# A minibinder against a putative quinol monooxygenase

The binder covers a surface of a putative quinol monooxygenase from Actinomycetes that comprises a helical stretch, the adjoining loop and strand, and the N-terminus. Hydrophobic side chains and exposed backbone lie here among charged groups.

Target sequence: MSNNTDVVVVATLIPRAGKEAALEEALRAAVRGAHQEHGCRRYALHRTIRGGEGLVVIEHWDSADALAAHGKGEPFTSLAAQFEDLLAEPLRATVLASLPEGDPTLGRL

Starting design, 71 residues: SRVIEEVLERMRSYLRELRGSPGSKELYMAYLPFLNEIVLIEDEEKAEEFARSFLERFEEFAEKIREARRQ

Backbone model:
């Protein structure tokens, strides 16, 4: 994967019982901060409706370097400082490379 | 990579076990940068070598936390 290849992240955050609202608020703050970071194409918070549990952030970064910078930036580090207190399970994050196909808009993020 | 996924699973297992122990937040702060840094290693063999080496150090730290908890 070259440095110029965009990356997608699917992060799953499962709140401890009673911490649902606090986790959502912490994630909303991270969303607002991430949108100001260089290389952020998308940072979008979701609630699981079915087929899983917890909150999901779908991220899109210009490059692996941009993702790495996000991991050291205040929006993530402020959020991460709360993880042990807020999460029932350790953070899970899957990093994805696009496999574009078909329409250039519909066939990729 | 199956190797990297196994490393991640083992690290998560330690985090679950040691939650709330003195030192557990520091262990978590080692796990999170690993998630991001492993992406930067393009060569799969080097990534797997890095992951195995990192896990050894992670386990040493986890064992020290476990020992302190028993005392």
């Amino acid at each position: 994967m070259s440095n110029n290849t965009d990356v997608v992240v699917v992060a799953t955050l499962i709140p401890r019982a009673g911490k649902e609202a606090a986790l959502e608020e912490a994630l909303r703050a991270a969303v607002r901060g991430a949108h100001q970071e260089h290389g952020c194409r998308r940072y979008a918070l979701h609630r699981t409706i079915r087929g899983g549990e917890g909150l999901v952030v779908i991220e899109h970064w210009d490059s692996a370097d941009a993702l790495a910078a996000h991991g050291k930036g205040e929006p993530f580090t402020s959020l991460a400082a709360q993880f042990e207190d807020l999460l029932a399970e350790p953070l899970r994050a899957t990093v994805l490379a696009s496999l574009p196909e078909g329409d250039p808009t519909l066939g990729r993020l | 990579s199956r190797v990297i996924e196994e490393v991640l699973e083992r690290m998560r297992s330690y985090l679950r076990e040691l939650r709330g122990s003195p030192g557990s937040k520091e262990l978590y702060m080692a796990y999170l940068p690993f998630l991001n840094e492993i992406v930067l290693i393009e060569d799969e063999e080097k990534a797997e070598e890095f992951a195995r080496s990192f896990l050894e150090r992670f386990e040493e730290f986890a064992e020290k936390i476990r020992e302190a908890r028993r005392q």

All structures and binding effects described here are predicted by computation, not measured. The binder meets the target through its first two helices and the loops after them. Each trial applies mutations to the running best, initially the starting design, and is compared with it.

## Trial 1: Arg12→Phe/Lys25→His

Arg12→Phe/Lys25→His is computed to be unfavorable. In helix 1, Phe12 keeps arginine's packing against target Pro90 and Arg92, adds Glu89 and removes a close approach of positive charges. In helix 2, His25 rests on target Glu84, giving up lysine's salt bridge to Asp85. Binder Arg16 also leaves target Pro90. Relieving the apparent repulsion is evidently not enough.

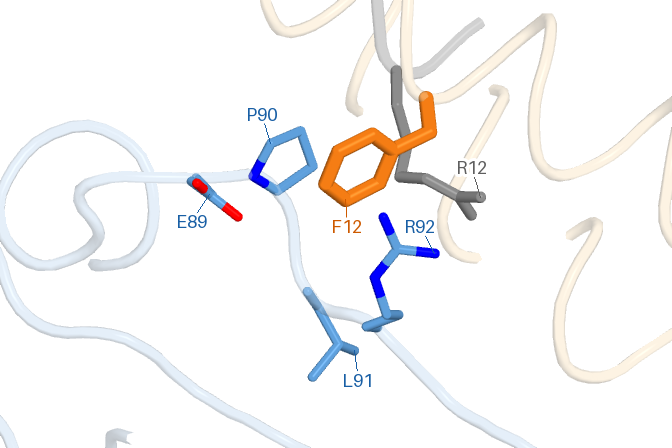
Arg12→Phe beside target Glu89, Pro90 and Arg92, with the old side chain gray, the new one orange and target residues blue. In every panel, a dashed line is a polar contact in that particular model; only those that persist from model to model count as bonds in the text.

## Trial 2: Arg12→Val/Leu32→Ile

Arg12→Val/Leu32→Ile is computed to be strongly unfavorable, and the binder cannot be placed reliably. Leu32, in helix 2, had packed against target Phe76, Phe83 and Leu91. Isoleucine preserves its hydrophobicity, whereas valine lacks arginine's reach toward target Pro90 and Arg92, which may be the greater loss.

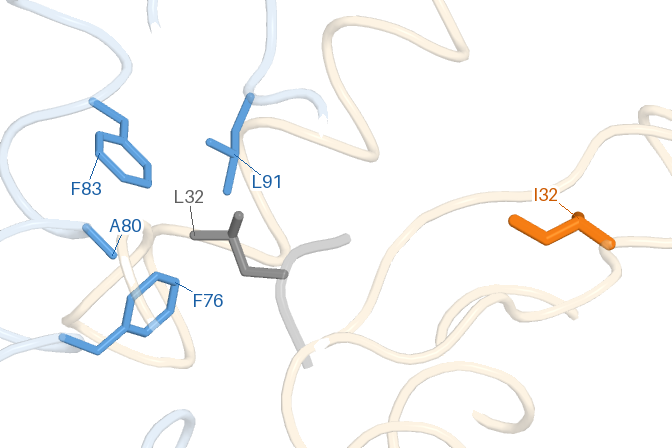
Leu32→Ile, laid onto the earlier pose, with target Phe76, Phe83 and Leu91.

## Trial 3: Leu15→Phe/Arg19→His/Tyr31→Leu/Leu40→Ser

The computed effect of Leu15→Phe/Arg19→His/Tyr31→Leu/Leu40→Ser is strongly unfavorable, leaving no dependable pose. Leu15 had touched target Pro90, and Leu40 had covered Ala64, Asp65 and Ala68. Loop residue Arg19 had hydrogen-bonded to the target backbone at Leu87 and Ala88, and Tyr31 at Leu91. Histidine is shorter than arginine and leucine has no hydroxyl, so several anchors may fail together.

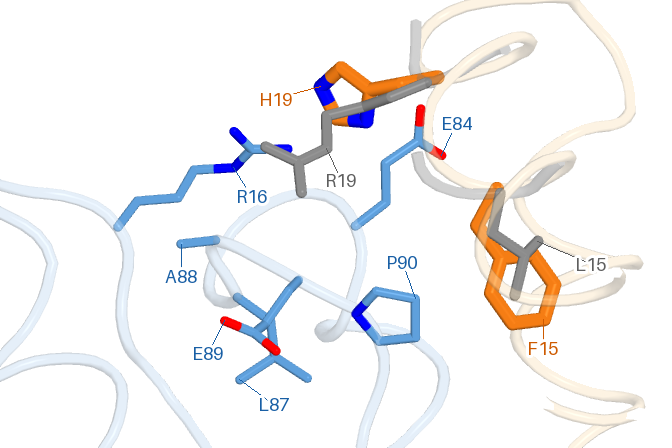
Arg19→His and Leu15→Phe near target Glu84, Leu87, Ala88 and Pro90.

## Trial 4: Glu9→Lys/Arg16→Glu/Arg19→Lys/Glu42→Ala

Glu9→Lys/Arg16→Glu/Arg19→Lys/Glu42→Ala is also computed to be strongly unfavorable, with the binding mode unresolved. Binder Glu9 and Arg16 had formed salt bridges with target Arg92 and Glu89, respectively, so both reversals probably turn attraction into repulsion. Lys19 offers fewer hydrogen-bond donors than arginine, and Ala42 shortens a loop side chain that touched target Met1.

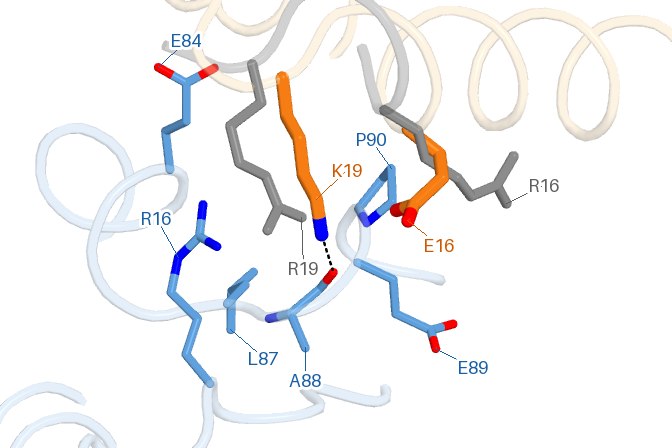
Arg19→Lys and Arg16→Glu near target Glu84, Ala88, Glu89 and Pro90.

## Trial 5: Arg19→Phe/Leu32→His

For Arg19→Phe/Leu32→His, the computed result is strongly unfavorable and the pose uncertain. Phenylalanine cannot reproduce arginine's hydrogen bonds to the target backbone, and histidine brings a polar ring to a position facing target Phe76 and Phe83. Either could account for the result.

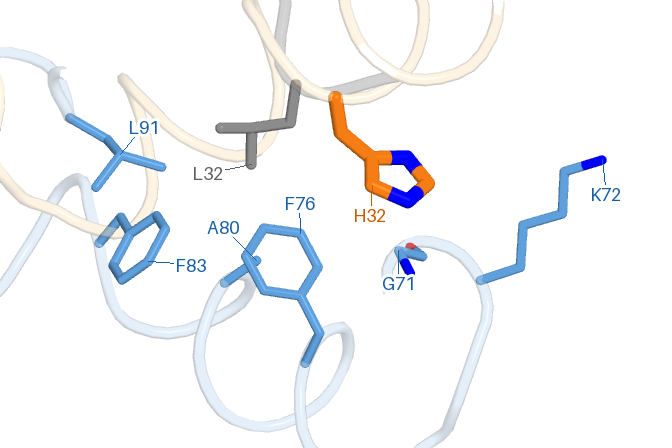
Leu32→His, laid onto the earlier pose, with target Phe76, Phe83 and Leu91.

## Trial 6: Ser24→Ala/Lys25→Ala/Leu32→Ile/Phe54→Tyr

Ser24→Ala/Lys25→Ala/Leu32→Ile/Phe54→Tyr is computed to be roughly neutral and is not kept. Both alanines lie against target Glu84, replacing serine's hydrogen bond to it and lysine's salt bridge to Asp85. The backbone of binder Gly20 gains a bond to target Glu84, perhaps compensating. Ile32 retains target Phe76 and Phe83 but loses Leu91, while position 54 stays off the interface. This tolerance suggests that replacing Arg12 contributes to the setbacks in trials 1 and 2.

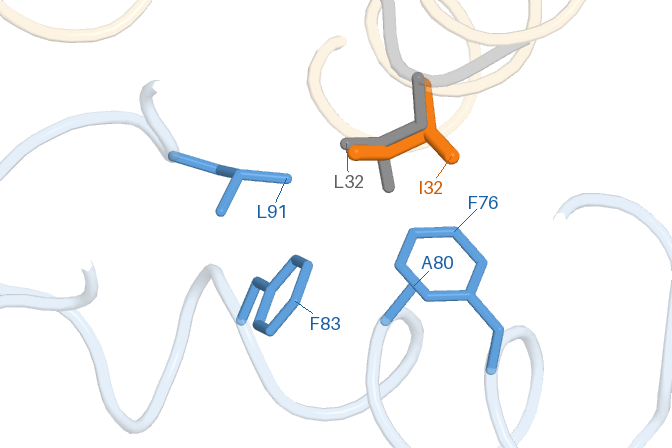
Leu32→Ile with target Phe76, Ala80, Phe83 and Leu91.

## Trial 7: Arg12→Phe/Glu56→Lys/Arg57→Lys/Glu60→Ala

Arg12→Phe/Glu56→Lys/Arg57→Lys/Glu60→Ala is computed to be unfavorable. Phe12 again packs against target Pro90 and Arg92, and the other mutations, in helix 3, make no lasting contact before or after. Binder Leu32 loses target Leu91, but Tyr28 gains Pro90 and Asn36 gains Gly71. These mixed shifts offer no clear explanation.

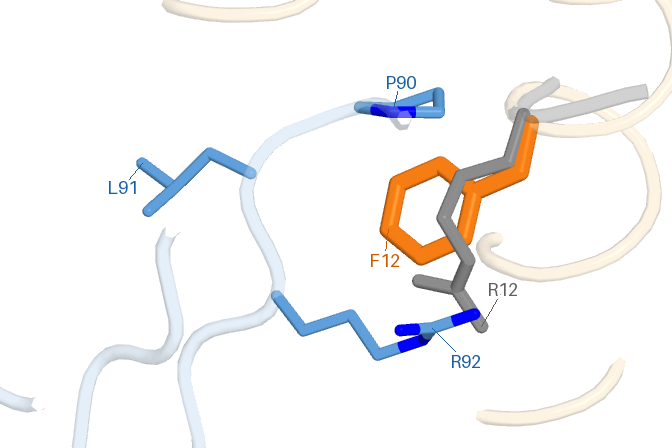
Arg12→Phe with target Pro90, Leu91 and Arg92.

## Trial 8: Glu9→Arg/Arg12→Lys

With Glu9→Arg/Arg12→Lys, the computed change is unfavorable. Arg9 loses glutamate's salt bridge to target Arg92, and Lys12 keeps only the contact with Pro90. Helix 1 thus loosens its hold on target Arg92, a plausible cost that new hydrogen bonds from the binder's loop to Glu84 do not offset.

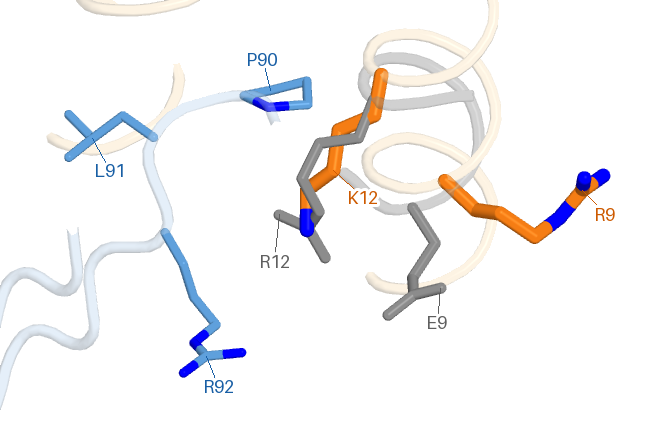
Arg12→Lys and Glu9→Arg with target Pro90, Leu91 and Arg92.

## Trial 9: Ser24→Arg/Glu42→Tyr

Ser24→Arg/Glu42→Tyr is computed to be strongly unfavorable, and no arrangement is predicted with confidence. Ser24 had bonded to target Glu84 and Glu42 had touched Met1. Although arginine would complement the target's glutamate, both replacements are bulkier and may crowd their sites.

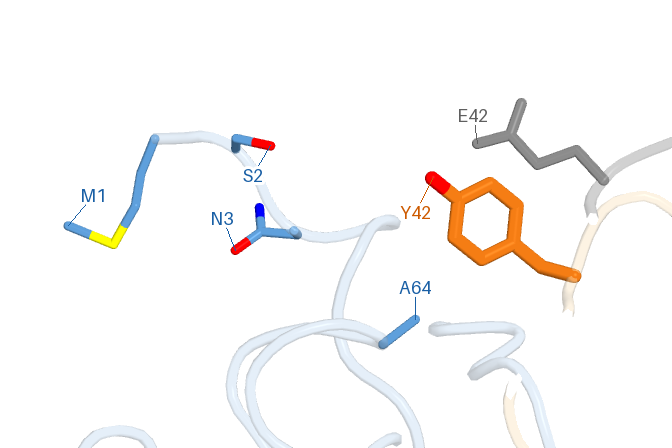
Glu42→Tyr near target Met1, Ser2, Asn3 and Ala64.

## Trial 10: Ser24→Ala/Lys25→Pro/Asn36→Leu/Leu40→Glu

The combination Ser24→Ala/Lys25→Pro/Asn36→Leu/Leu40→Glu is computed to be unfavorable. Leu36 settles against target Leu67 and Gly71, which asparagine only grazed. However, Glu40 exchanges leucine's packing for a probable repulsion with target Asp65. Ala24 and Pro25 merely brush target Glu84, losing the earlier polar links, and proline may disturb helix 2.

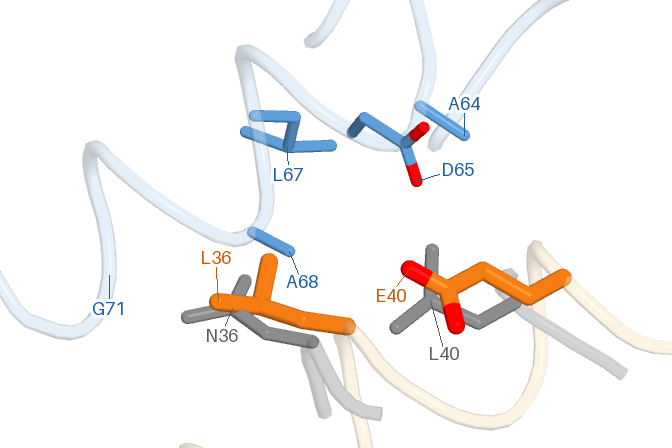
Leu40→Glu and Asn36→Leu with target Ala64, Asp65, Leu67, Ala68 and Gly71.

## Trial 11: Arg12→Phe/Ser24→Asp

Arg12→Phe/Ser24→Asp is computed to be strongly unfavorable, without a trustworthy pose. Earlier Phe12 variants retain a defined interface, so suspicion falls on the added Asp24. It puts a negative charge where serine bonded to target Glu84, and the two carboxylates probably repel.

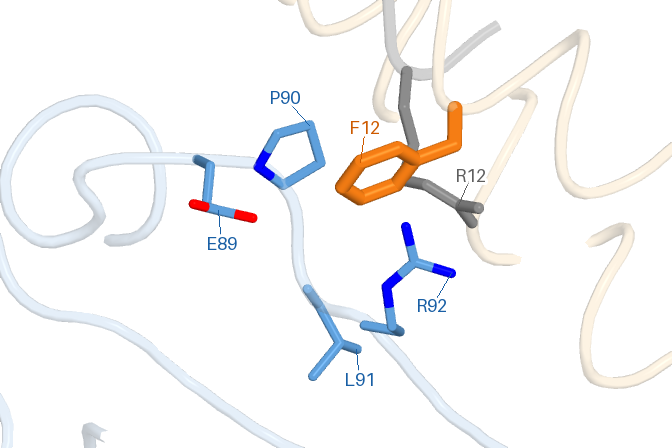
Arg12→Phe with target Glu89, Pro90, Leu91 and Arg92.

## Trial 12: Ser24→Ala/Leu35→Gln/Val39→Tyr/Leu40→Glu

Taken together, Ser24→Ala/Leu35→Gln/Val39→Tyr/Leu40→Glu is computed to be unfavorable. In helix 2, Gln35 hydrogen-bonds to the target backbone at Leu91 and Ala93, where leucine scarcely reached Leu91. Yet Tyr39 loses valine's contact with target Val95, Glu40 only skims Ala64, and Ala24 cannot bond to Glu84. The lost hydrophobic packing may outweigh the polar gain.

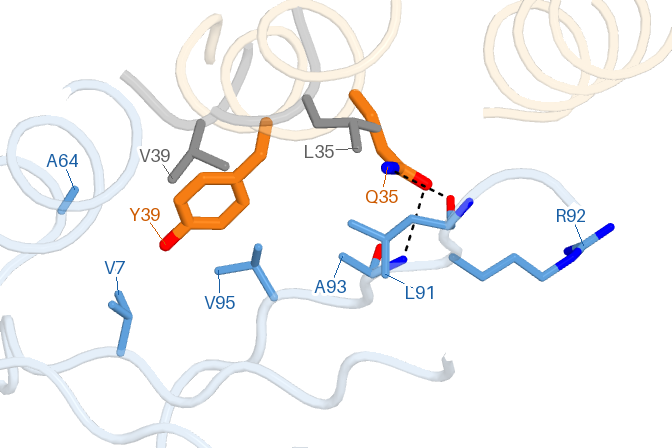
Leu35→Gln and Val39→Tyr with target Ala64, Leu91, Ala93 and Val95.

## Trial 13: Leu8→Ala/Glu37→Ala

Leu8→Ala/Glu37→Ala is computed to be favorable and becomes the running best. Neither position, in helices 1 and 2, contacts the target steadily before or after. Binder Asn36 now packs against target Ala68 and bonds to its backbone, and Val39 meets Leu67, although Leu32 loses Leu91. Alanine suits helices and may help helix 2 seat differently, but any such effect is indirect.

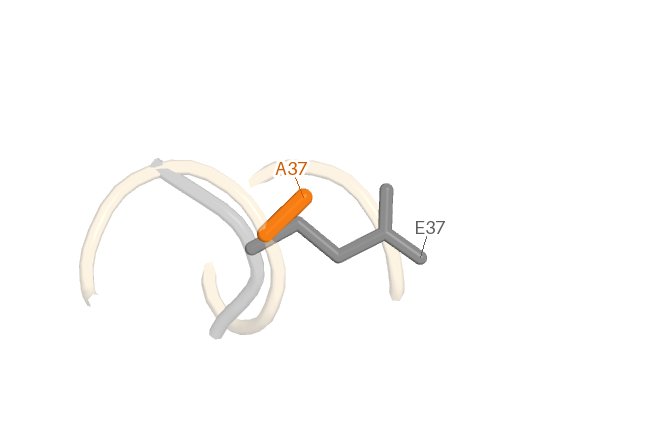
Glu37→Ala, with no target residue close enough to be drawn.

## Trial 14: Tyr28→Ile/Glu42→Ile

Against the new running best, Tyr28→Ile/Glu42→Ile is computed to be unfavorable. In helix 2, Ile28 keeps target Glu84 but loses tyrosine's packing against Phe83 and its hydrogen bond to the Leu91 backbone. Ile42 loses both target Met1 and a bond to the Asn3 backbone. Isoleucine's side chain cannot hydrogen-bond, which plausibly matters at either site.

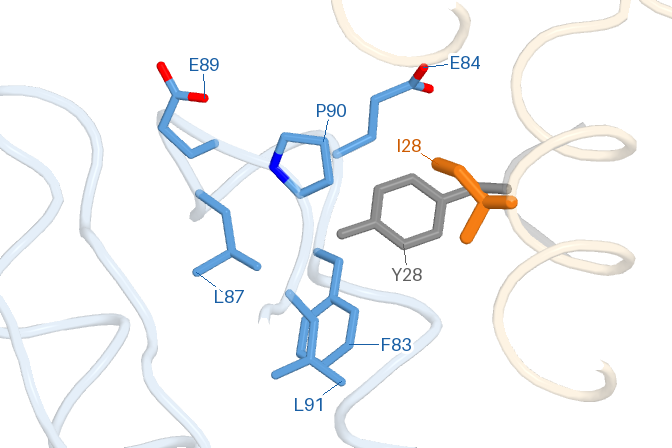
Tyr28→Ile with target Phe83, Glu84, Pro90 and Leu91.

## Trial 15: Ile4→Val/Pro33→Asp/Ile38→Leu/Glu60→Ala

Ile4→Val/Pro33→Asp/Ile38→Leu/Glu60→Ala is computed to be strongly favorable and is carried forward. None of these positions holds a steady target contact in either design. Binder Gly20 gains a backbone hydrogen bond and Lys25 a salt bridge to target Glu84, and Leu32 recovers Leu91, while Arg19 releases the Leu87 and Ala88 backbone. Removing a proline and a β-branched residue may regularize helix 2, though no mutation can be credited individually.

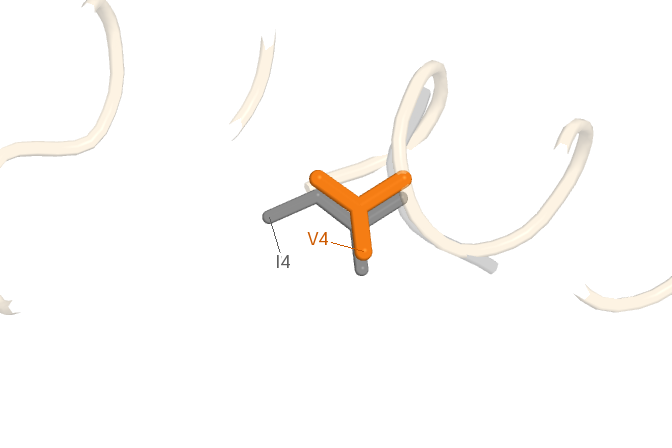
Ile4→Val, with no target residue near enough to be shown.

## Trial 16: Glu5→Asp/Arg12→Phe/Leu15→Ile/Leu40→Met

The computed outcome of Glu5→Asp/Arg12→Phe/Leu15→Ile/Leu40→Met is strongly unfavorable. In the running best, Glu5 of helix 1 forms a salt bridge with target Arg92, which the shorter aspartate loses. Phe12, Ile15 and Met40 keep their predecessors' packing partners. Elsewhere, binder Arg16 loses target Pro90, Lys25 loses Asp85 and Tyr28 loses Glu84, suggesting that modest shape changes can unsettle the wider interface.

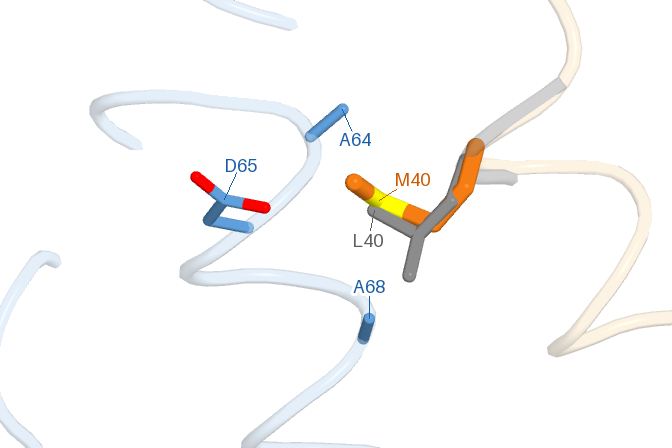
Leu40→Met with target Ala64, Asp65 and Ala68.

## What the target wants from a binder

The overall best design comes from trial 15 and combines Ile4→Val/Leu8→Ala/Pro33→Asp/Glu37→Ala/Ile38→Leu/Glu60→Ala. It is computed to be strongly favorable relative to the start, with a confidently predicted interface.

Final sequence: SRVVEEVAERMRSYLRELRGSPGSKELYMAYLDFLNALVLIEDEEKAEEFARSFLERFEAFAEKIREARRQ

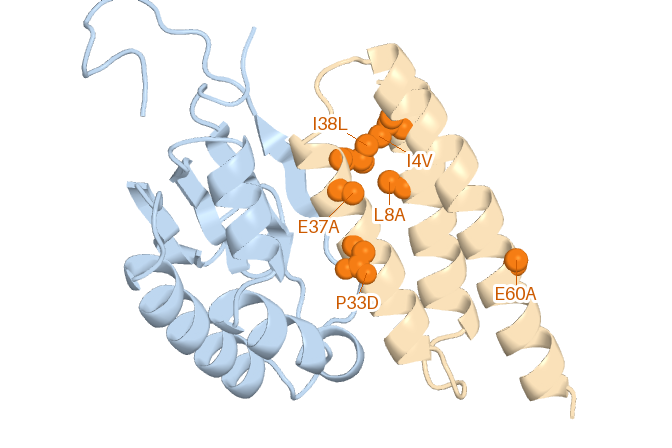
The final complex, with the target pale blue, the binder pale orange and side chains that differ from the start as orange spheres.

Because the mutations come in groups, individual preferences remain inferences. In helix 1, the predictions favor glutamates at 5 and 9 facing target Arg92, arginine at 16 facing Glu89, and Arg12 and Leu15 against Pro90. Every variant replacing Arg12 or loop residue Arg19 fares worse, although each lies near a positive target side chain.

In helix 2, they favor tyrosines at 28 and 31 bonding to the target Leu91 backbone, an aliphatic residue at 32 against Phe76 and Phe83, and Asn36, Val39 and Leu40 along the target's helix from Ala64 to Gly71. A small, uncharged residue suits position 24, Lys25 complements target Glu84 and Asp85 but appears replaceable, and Glu42 reaches the target's N-terminus.

The predictions argue against reversing the charges of helix 1, placing acids at 24 or 40, and removing side chains that bond to the target backbone. They favor preserving this binding face while adjusting the helical positions behind it, where the computed gains arise.